The target was a HIT domain-containing protein.

Target sequence: MDNLWAPWRAKYIEKAVKNEDSGCIFCTFPAESEDRKNLILFRGKYNFVILNAFPYNAGHLMVVPFRHTSAPEELPEEERNEHYRLVCRAVAILKNEYKPEGFNIGMNLGRVGGAGIDKHIHTHIVPRWNGDTNFMPVIGQTKVQNESPADTYRRLKPGF

Starting minibinder sequence: SLSLDEKYDIVQNVMNSMFQMAMEFVQRDLSGLSREDQAAIMEHVQEEFYVMRKKLLKMVEEESQ

Co-folded model of the target and the binder:
């Protein structure tokens, strides 16, 4: 029977404990005072709102707890309550700014037992328009797709 | 003449253009793959773009001295 802990997993854990730049962007970005650079739109008490730098759909943003956990059920109730309040606020702002036809909202939990590095949970909020697709982004079909993340940041920031 | 924030915006714009080209490649040239496989490829591409973005922004900061 081989090691139950993979060499890459043990090495990653040791690096995360010893080093400040461990590779989890949802831990490192909020620890910096560089919100425009890191595309952080809002900081709550327990969660922050961050724009996806490489979106398939314009306005794709995430609500992220400061707590590094792979399990949403491990969040204290107060942190979960704030999390969902920020999801609702983000939807309202996106409705006002982009008037999308709908949204996909959700988390991706567990792939191959925490696929890759220990994942930091986050809720995606993806604006949708008639004629785009759920699977691979519809390239060139959505007019909002042409907006740069820098312009999206500038448009959304004041609403938060 | 360019502020640091303006330089960040330039990096972001260039990288987003490259990301759009990568999406077109996967959709057009790898269209024979299942949608699940195409999505998995794009997830990896997106991860690598975040890594590259971090490096490029750091270089811009160092050059702005």
């Amino acid at each position: 029977m081989d090691n139950l802990w993979a060499p890459w997993r043990a090495k990653y854990i040791e690096k995360a404990v010893k080093n400040e730049d461990s590779g989890c962007i949802f831990c490192t970005f909020p620890a910096e005072s560089e919100d425009r650079k890191n595309l952080i739109l809002f900081r709550g008490k327990y969660n922050f709102v961050i724009l996806n730098a490489f979106p398939y759909n314009a306005g794709h943003l995430m609500v992220v707890p400061f707590r590094h956990t792979s399990a949403p059920e491990e969040l204290p109730e107060e942190e979960r309550n704030e999390h969902y309040r920020l999801v609702c606020r983000a939807v309202a702002i996106l409705k006002n700014e982009y008037k999308p036809e709908g949204f996909n909202i959700g988390m991706n939990l567990g792939r191959v037992g925490g696929a890759g590095i220990d994942k930091h949970i986050h809720t995606h909020i993806v604006p949708r328009w008639n004629g785009d697709t759920n699977f691979m982004p519809v390239i060139g079909q959505t007019k909002v797709q042409n907006e740069s993340p820098a312009d999206t940041y500038r448009r959304l920031k004041p609403g938060f | 003449s360019l502020s640091l924030d303006e330089k960040y915006d330039i990096v972001q714009n260039v990288m987003n253009s490259m990301f759009q080209m990568a999406m077109e490649f996967v959709q057009r040239d790898l269209s024979g793959l299942s949608r699940e496989d195409q999505a998995a490829i794009m997830e990896h591409v997106q991860e690598e773009f975040y890594v590259m973005r971090k490096k490029l922004l750091k270089m811009v900061e160092e050059e702005s001295q």

All structures and binding outcomes described here were computed predictions, not measurements.

The first variant combined N16D/Q20R/K54H. In the binder's first helix, N16 rested against target P149 and Q20 grazed target P55, while K54 in the second helix only just reached target D21. Predicted binding was greatly reduced, and the variant could not be placed reliably on the target. A charge at position 16 may have been costly beside a nonpolar proline, but the three effects could not be separated. The starting design remained the parent, the design on which further substitutions were made.

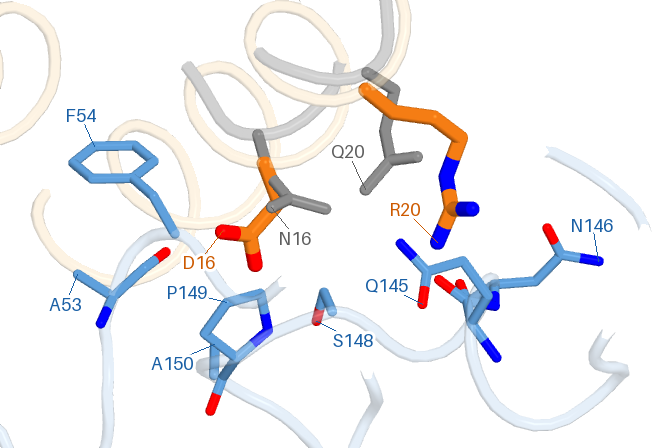
N16D and Q20R overlaid on the parent's pose near target N146, S148 and P149, with old side chains gray, new ones orange and target residues blue. In every panel, a dashed line is a polar contact in that particular model; the text counts only contacts that most of the models share.

M15L/Q46E changed two binder residues that met target F54: M15 lay against it, and Q46 hydrogen-bonded to its backbone. The pair was expected to reduce affinity sharply, and no dependable binding arrangement emerged. Glutamine can donate a hydrogen bond to a backbone carbonyl whereas charged glutamate cannot, which offered one explanation, although the branched leucine might also have fitted poorly.

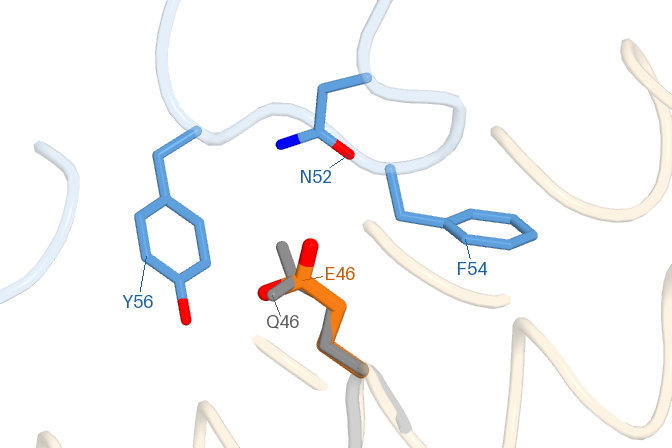
Q46E overlaid on the parent's pose, with target N52, F54 and Y56.

D9W replaced a first-helix aspartate that formed salt bridges with target R36 and R154 and touched target A150. Predicted binding was reduced. The binder adopted a different pose, with the tryptophan against target S148. A large neutral ring probably could not make up for a negative charge paired with the arginines.

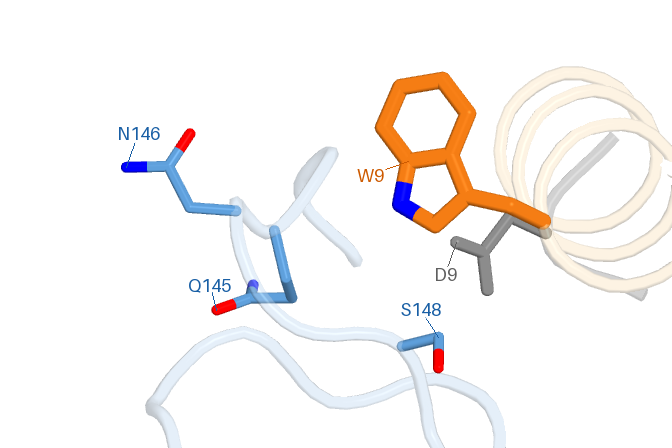
D9W near target Q145, N146 and S148, with the parent overlaid on the new pose.

V26F enlarged a first-helix valine that had no stable contact with the target. This substitution was expected to reduce affinity. The phenylalanine found no lasting partner either, but the pose shifted and binder Y50 came against target F29. The contacts did not explain the decline.

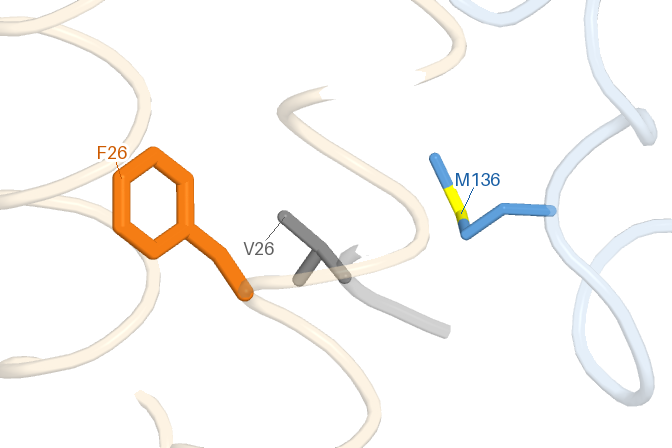
V26F shown with target M136.

V26Q put a polar amide in place of the same noncontacting valine. Here predicted binding was strongly reduced, and the binder's placement became uncertain. Since an aromatic and a polar replacement both fared worse, the small nonpolar valine may have mattered to the binder's own packing.

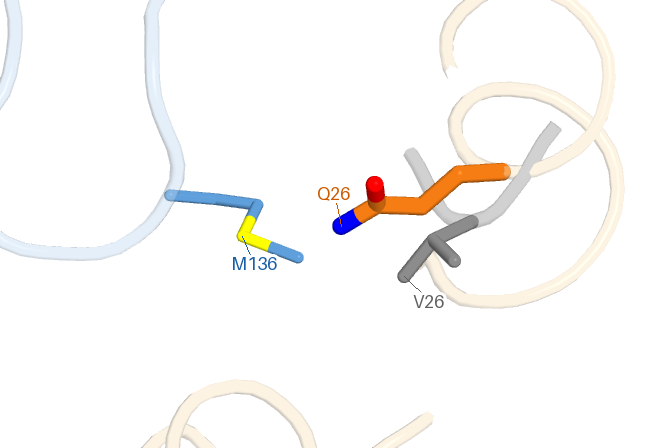
V26Q overlaid on the parent's pose, with target M136.

N16F exchanged the first-helix asparagine beside target P149 for an aromatic residue. Predicted binding was improved. F16 kept the contact with P149 and extended across target P55, E147 and S148. Elsewhere, binder Q20 gained a hydrogen bond to target N146, while binder E61 came near the like-charged target E34. Proline rings make good partners for aromatic side chains, so fuller coverage of this patch was the likely benefit. This variant became the parent.

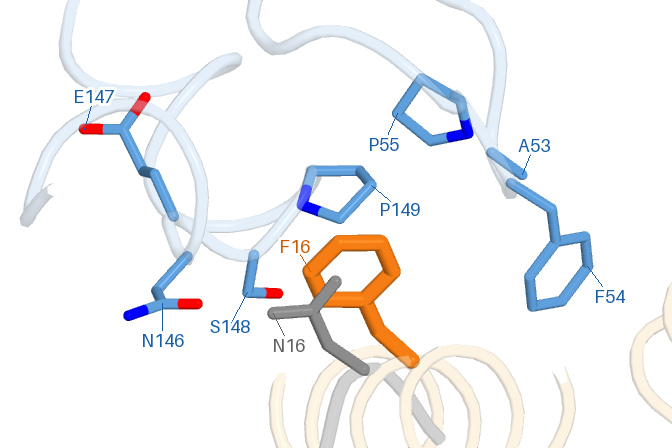
N16F among target P55, E147, S148 and P149.

F16I/Q46Y/L57Q altered that phenylalanine on the proline patch and two second-helix residues: Q46, which touched target Y12 and bonded to the target F54 backbone, and L57, which leaned on target K37. The result was a large reduction in predicted binding. I16 reached only target P149, Y46 hydrogen-bonded to target N52, and Q57 stayed against K37. In the shifted pose, binder K54 engaged target E32 and N38, but binder N13 and Q20 lost their hydrogen bonds and binder F19 left target Y56. Thinner packing at position 16 and extra bulk at 46 were both plausible causes.

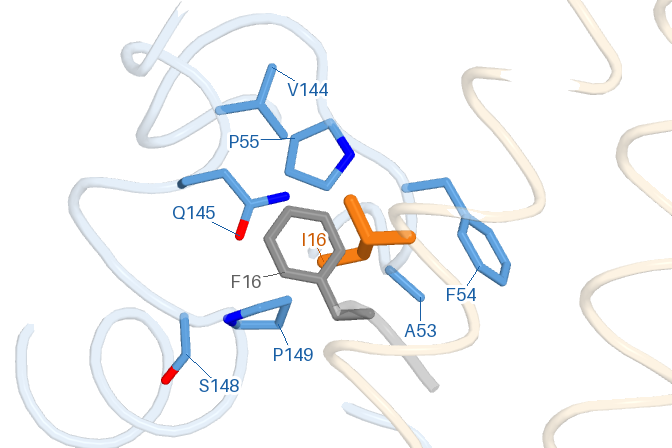
F16I with target F54, P55, S148 and P149.

N13D/S17Y lay in the first helix, where N13 hydrogen-bonded to target S148 and S17 had no consistent partner. Together the substitutions were expected to enhance affinity. D13 preserved the hydrogen bond, and Y17 brushed target N146 and S148. Binder Q38 also met target F135, the backbone of binder M42 bonded to target Y56, and binder E61 was no longer close to target E34. Aspartate may have accepted the serine's hydrogen bond more strongly, though neither substitution was tested alone. Both were carried forward alongside N16F.

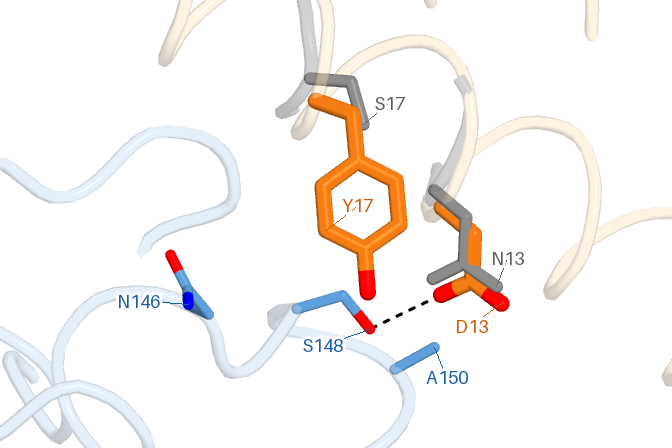
N13D and S17Y beside target N146, S148 and A150.

M23Q replaced a first-helix methionine that lay against target Y56. Predicted binding was reduced relative to the new parent. Glutamine still touched Y56, but the pose moved: binder Q27 left target M136, binder Y50 traded target Y12 for I25, and binder D5 gained a salt bridge with target R36. The two side chains are similar in length, which suggested that methionine's nonpolar character better suited the tyrosine ring.

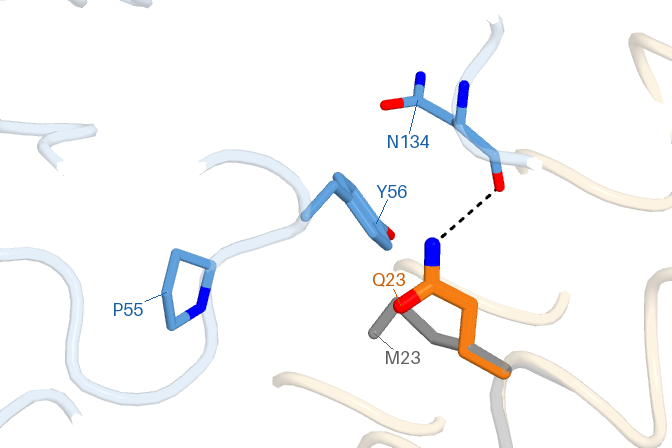
M23Q near target P55, Y56 and N134, with the parent overlaid on the new pose.

R53I/L57D changed successive turns of the second helix. Binder R53 hydrogen-bonded to the backbone of target K37 and contacted target A53 and F54, while binder L57 rested on K37. Predicted binding was severely reduced, leaving no trustworthy pose. Isoleucine lacks arginine's reach and side-chain donors, and aspartate offers little surface to a lysine's hydrocarbon stem, so either substitution could have contributed.

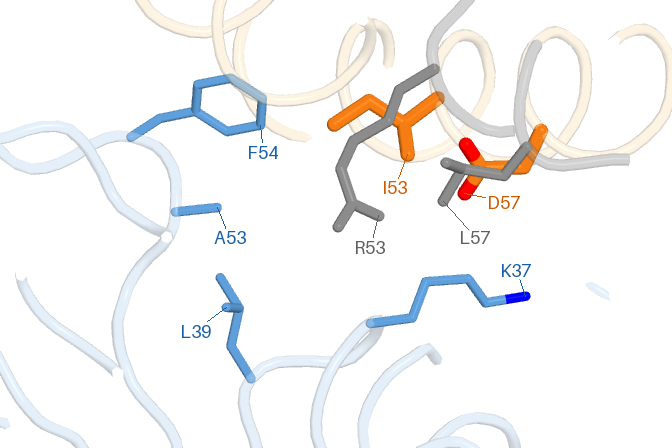
R53I and L57D with target K37, L39, A53 and F54.

Q38K/A39Q/F49L also fell in the second helix. Q38 had contacted target F135, A39 had skimmed target W5, and F49 had sat against target F54. This combination improved predicted binding. K38 had no persistent partner, but Q39 now lay against W5 and L49 maintained contact with F54. Binder Q46 gained packing with target F54 and Y56, although binder Q27 left target M136, and binder M42 and Y50 lost hydrogen bonds to target Y56 and N52, respectively. The longer side chain at 39 may have added useful surface, and the smaller one at 49 may have let Q46 settle closer. All three substitutions passed into the parent, their separate contributions unknown.

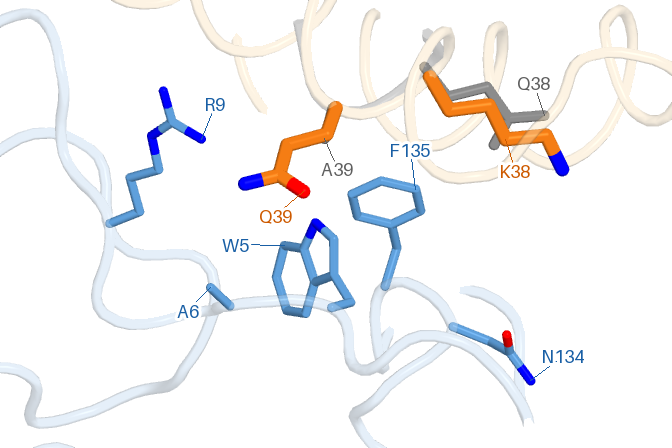
A39Q and Q38K with target W5, R9, N134 and F135.

In E43A/L49E, the outgoing second-helix glutamate had touched target R9 and K11 and formed a salt bridge with R9, and the outgoing leucine had contacted target F54. The variant was expected to reduce affinity greatly, and its position on the target was unresolved. It removed a negative charge from a basic patch and added one beside an aromatic ring, both plausibly unfavorable.

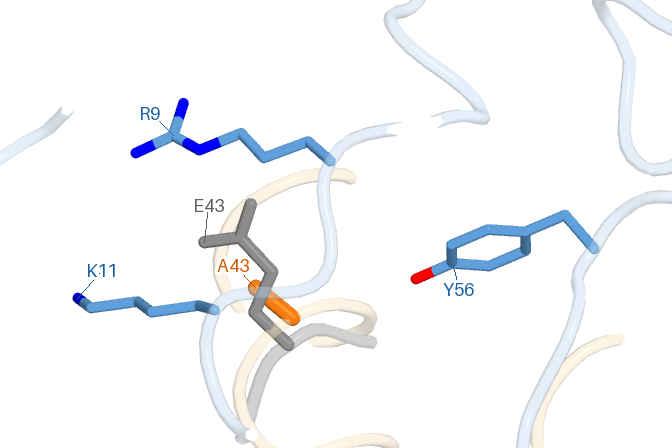
E43A overlaid on the parent's pose, with target R9, K11 and Y56.

L57F enlarged the second-helix leucine next to target K37. Predicted binding was essentially unchanged. F57 still lay on K37, while binder R53 lost its contacts with target K37, A53 and F54, and binder D5 approached the like-charged target E34. Either nonpolar side chain seemed able to cover the lysine's stem, though it was unclear why the other changes cost so little. The parent kept L57.

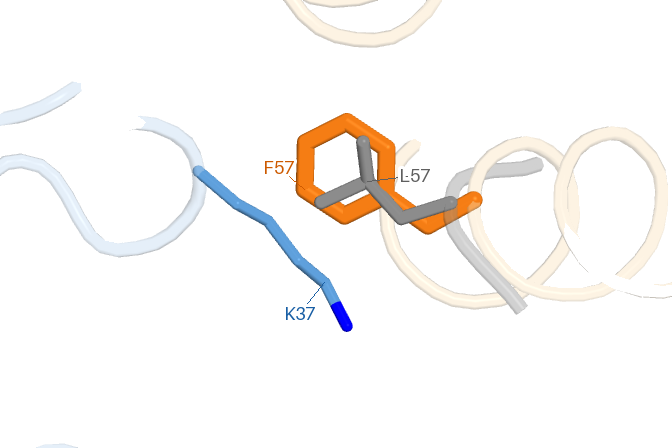
L57F beside target K37.

M15L/M23Q/Q46E involved binder M15 on target F54, binder M23 on target Y56, and binder Q46, which touched target Y12, F54 and Y56 and bonded to the F54 backbone. Predicted binding was much reduced. L15 and Q23 retained their partners, but E46 only lay against F54, without the hydrogen bond. As the pose shifted, binder F16 lost target E147 and binder Y50 moved from target Y12 to I25, while binder D5 formed a salt bridge with target R36. Added polarity and charge probably suited this aromatic surface poorly.

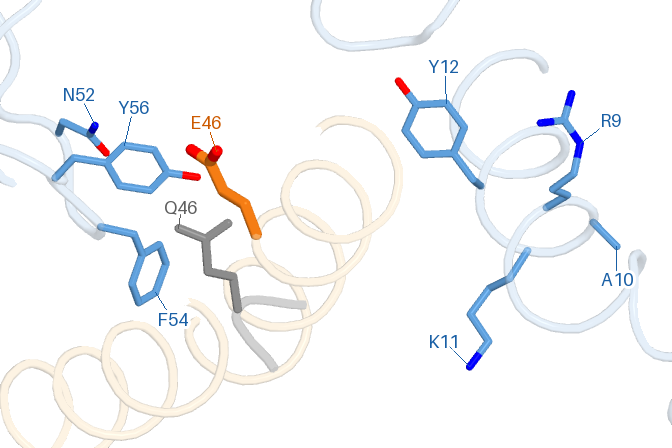
Q46E with target Y12, N52, F54 and Y56.

M23Q/L57F paired substitutions at the methionine contacting target Y56 and the leucine contacting target K37. The two were expected to reduce affinity. Both new residues kept those partners, yet the binder shifted, separating its Q12, F16 and M42 from target A150, E147 and Y56, respectively, and bringing its Y50 against target I25 and A53. Because L57F alone had been about neutral, M23Q was the likelier cause.

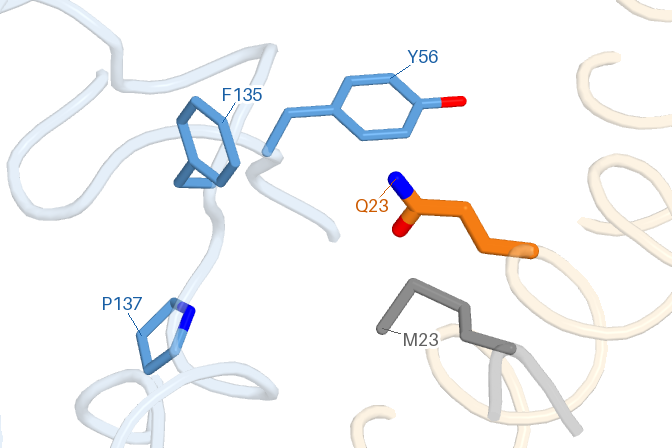
M23Q with target Y56, F135 and P137.

M23Q/Q46E changed one residue in each helix, both touching target Y56, with Q46 also engaging target Y12 and F54. A large reduction in predicted binding followed. Q23 remained on Y56, E46 kept only its packing with F54, and in the altered pose binder M42 lost Y56. The resemblance to M15L/M23Q/Q46E showed that M15L was not needed for a steep decline, but did not establish the share due to Q46E.

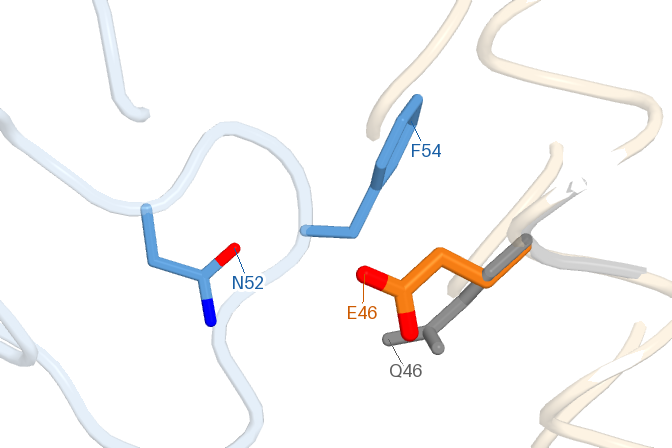
Q46E near target N52 and F54, with the parent overlaid on the new pose.

M23Q was then made alone in the current parent, again replacing the methionine against target Y56. Predicted binding was greatly reduced, a larger drop than in the earlier parent. Q23 still touched Y56, but binder Q46, E47 and E61 lost packing with target Y12, K15 and K37, respectively. New hydrogen bonds from binder Y50 to target N52 and the target A53 backbone apparently did not compensate. This supported a preference for nonpolar contact at position 23 and meant that M23Q could have accounted for the losses in its combinations with Q46E. Why M23Q/L57F had suffered less was not evident.

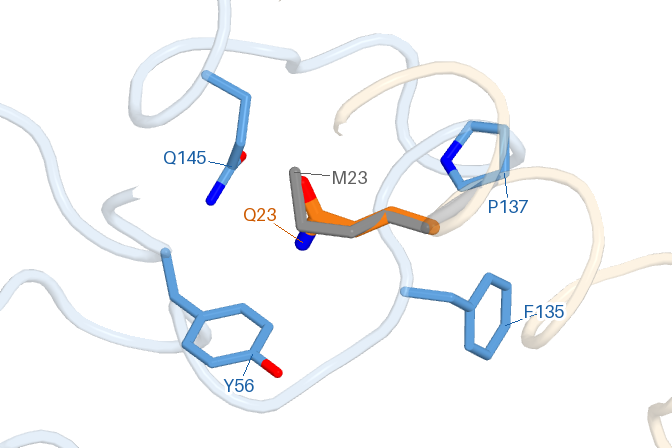
M23Q with target Y56, F135, P137 and Q145.

M15L/R35D/E43N replaced the methionine on target F54, a second-helix arginine in glancing contact with target N3, T133 and N134, and the glutamate at target R9 and K11. This set was expected to reduce affinity substantially. L15 stayed on F54, D35 made no lasting contact, and N43 hydrogen-bonded to target Y56, while binder Q46 lost its packing with target Y12 and Y56. Losing the salt bridge to R9 was a plausible cause shared with E43A/L49E, though neither variant isolated it.

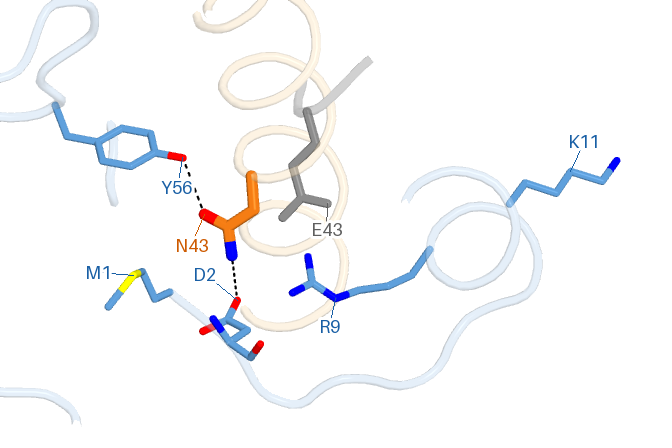
E43N with target R9, K11 and Y56.

The best design overall was the parent carrying N13D/N16F/S17Y/Q38K/A39Q/F49L. Its predicted binding was greatly improved over the starting design, and its interface was modelled with confidence.

Final minibinder sequence: SLSLDEKYDIVQDVMFYMFQMAMEFVQRDLSGLSREDKQAIMEHVQEELYVMRKKLLKMVEEESQ

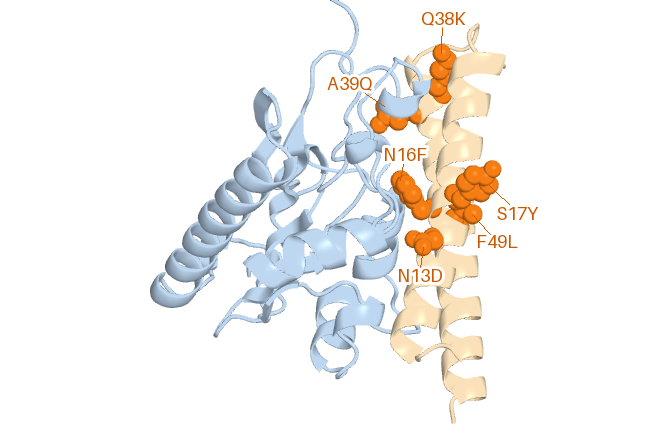
The whole final complex, with the target pale blue, the binder pale orange and side chains that differ from the start as orange spheres.

The predictions favored a binder that covered target F54 and Y56 with largely nonpolar side chains, supplied by M15, F19, M23, M42, L49 and Y50, and that placed an aromatic residue at position 16 against target P55 and P149. Phenylalanine at 16 and methionine at 23 had the clearest support from single substitutions. Around this core, binder Q12, Q27, Q46 and R53 hydrogen-bonded to the target backbone. Binder D13 at target S148 and binder Q39 at target W5 were favored as parts of combinations. Acidic residues suited the target's basic side chains, with binder D9 pairing with target R36 and R154, and binder E43, E47 and E61 with target R9, K15 and K37, respectively. Binder position 57 accepted either leucine or phenylalanine.

The substitutions most clearly disfavored were glutamine at 23, tryptophan at 9, and either tested replacement of V26, even though that valine had no stable target contact. On the weaker evidence of combined substitutions, the predictions also favored keeping binder M15, E43, Q46 and R53, and avoiding negative charge at binder positions 16, 46, 49 and 57, where it would face nonpolar surface or backbone carbonyls.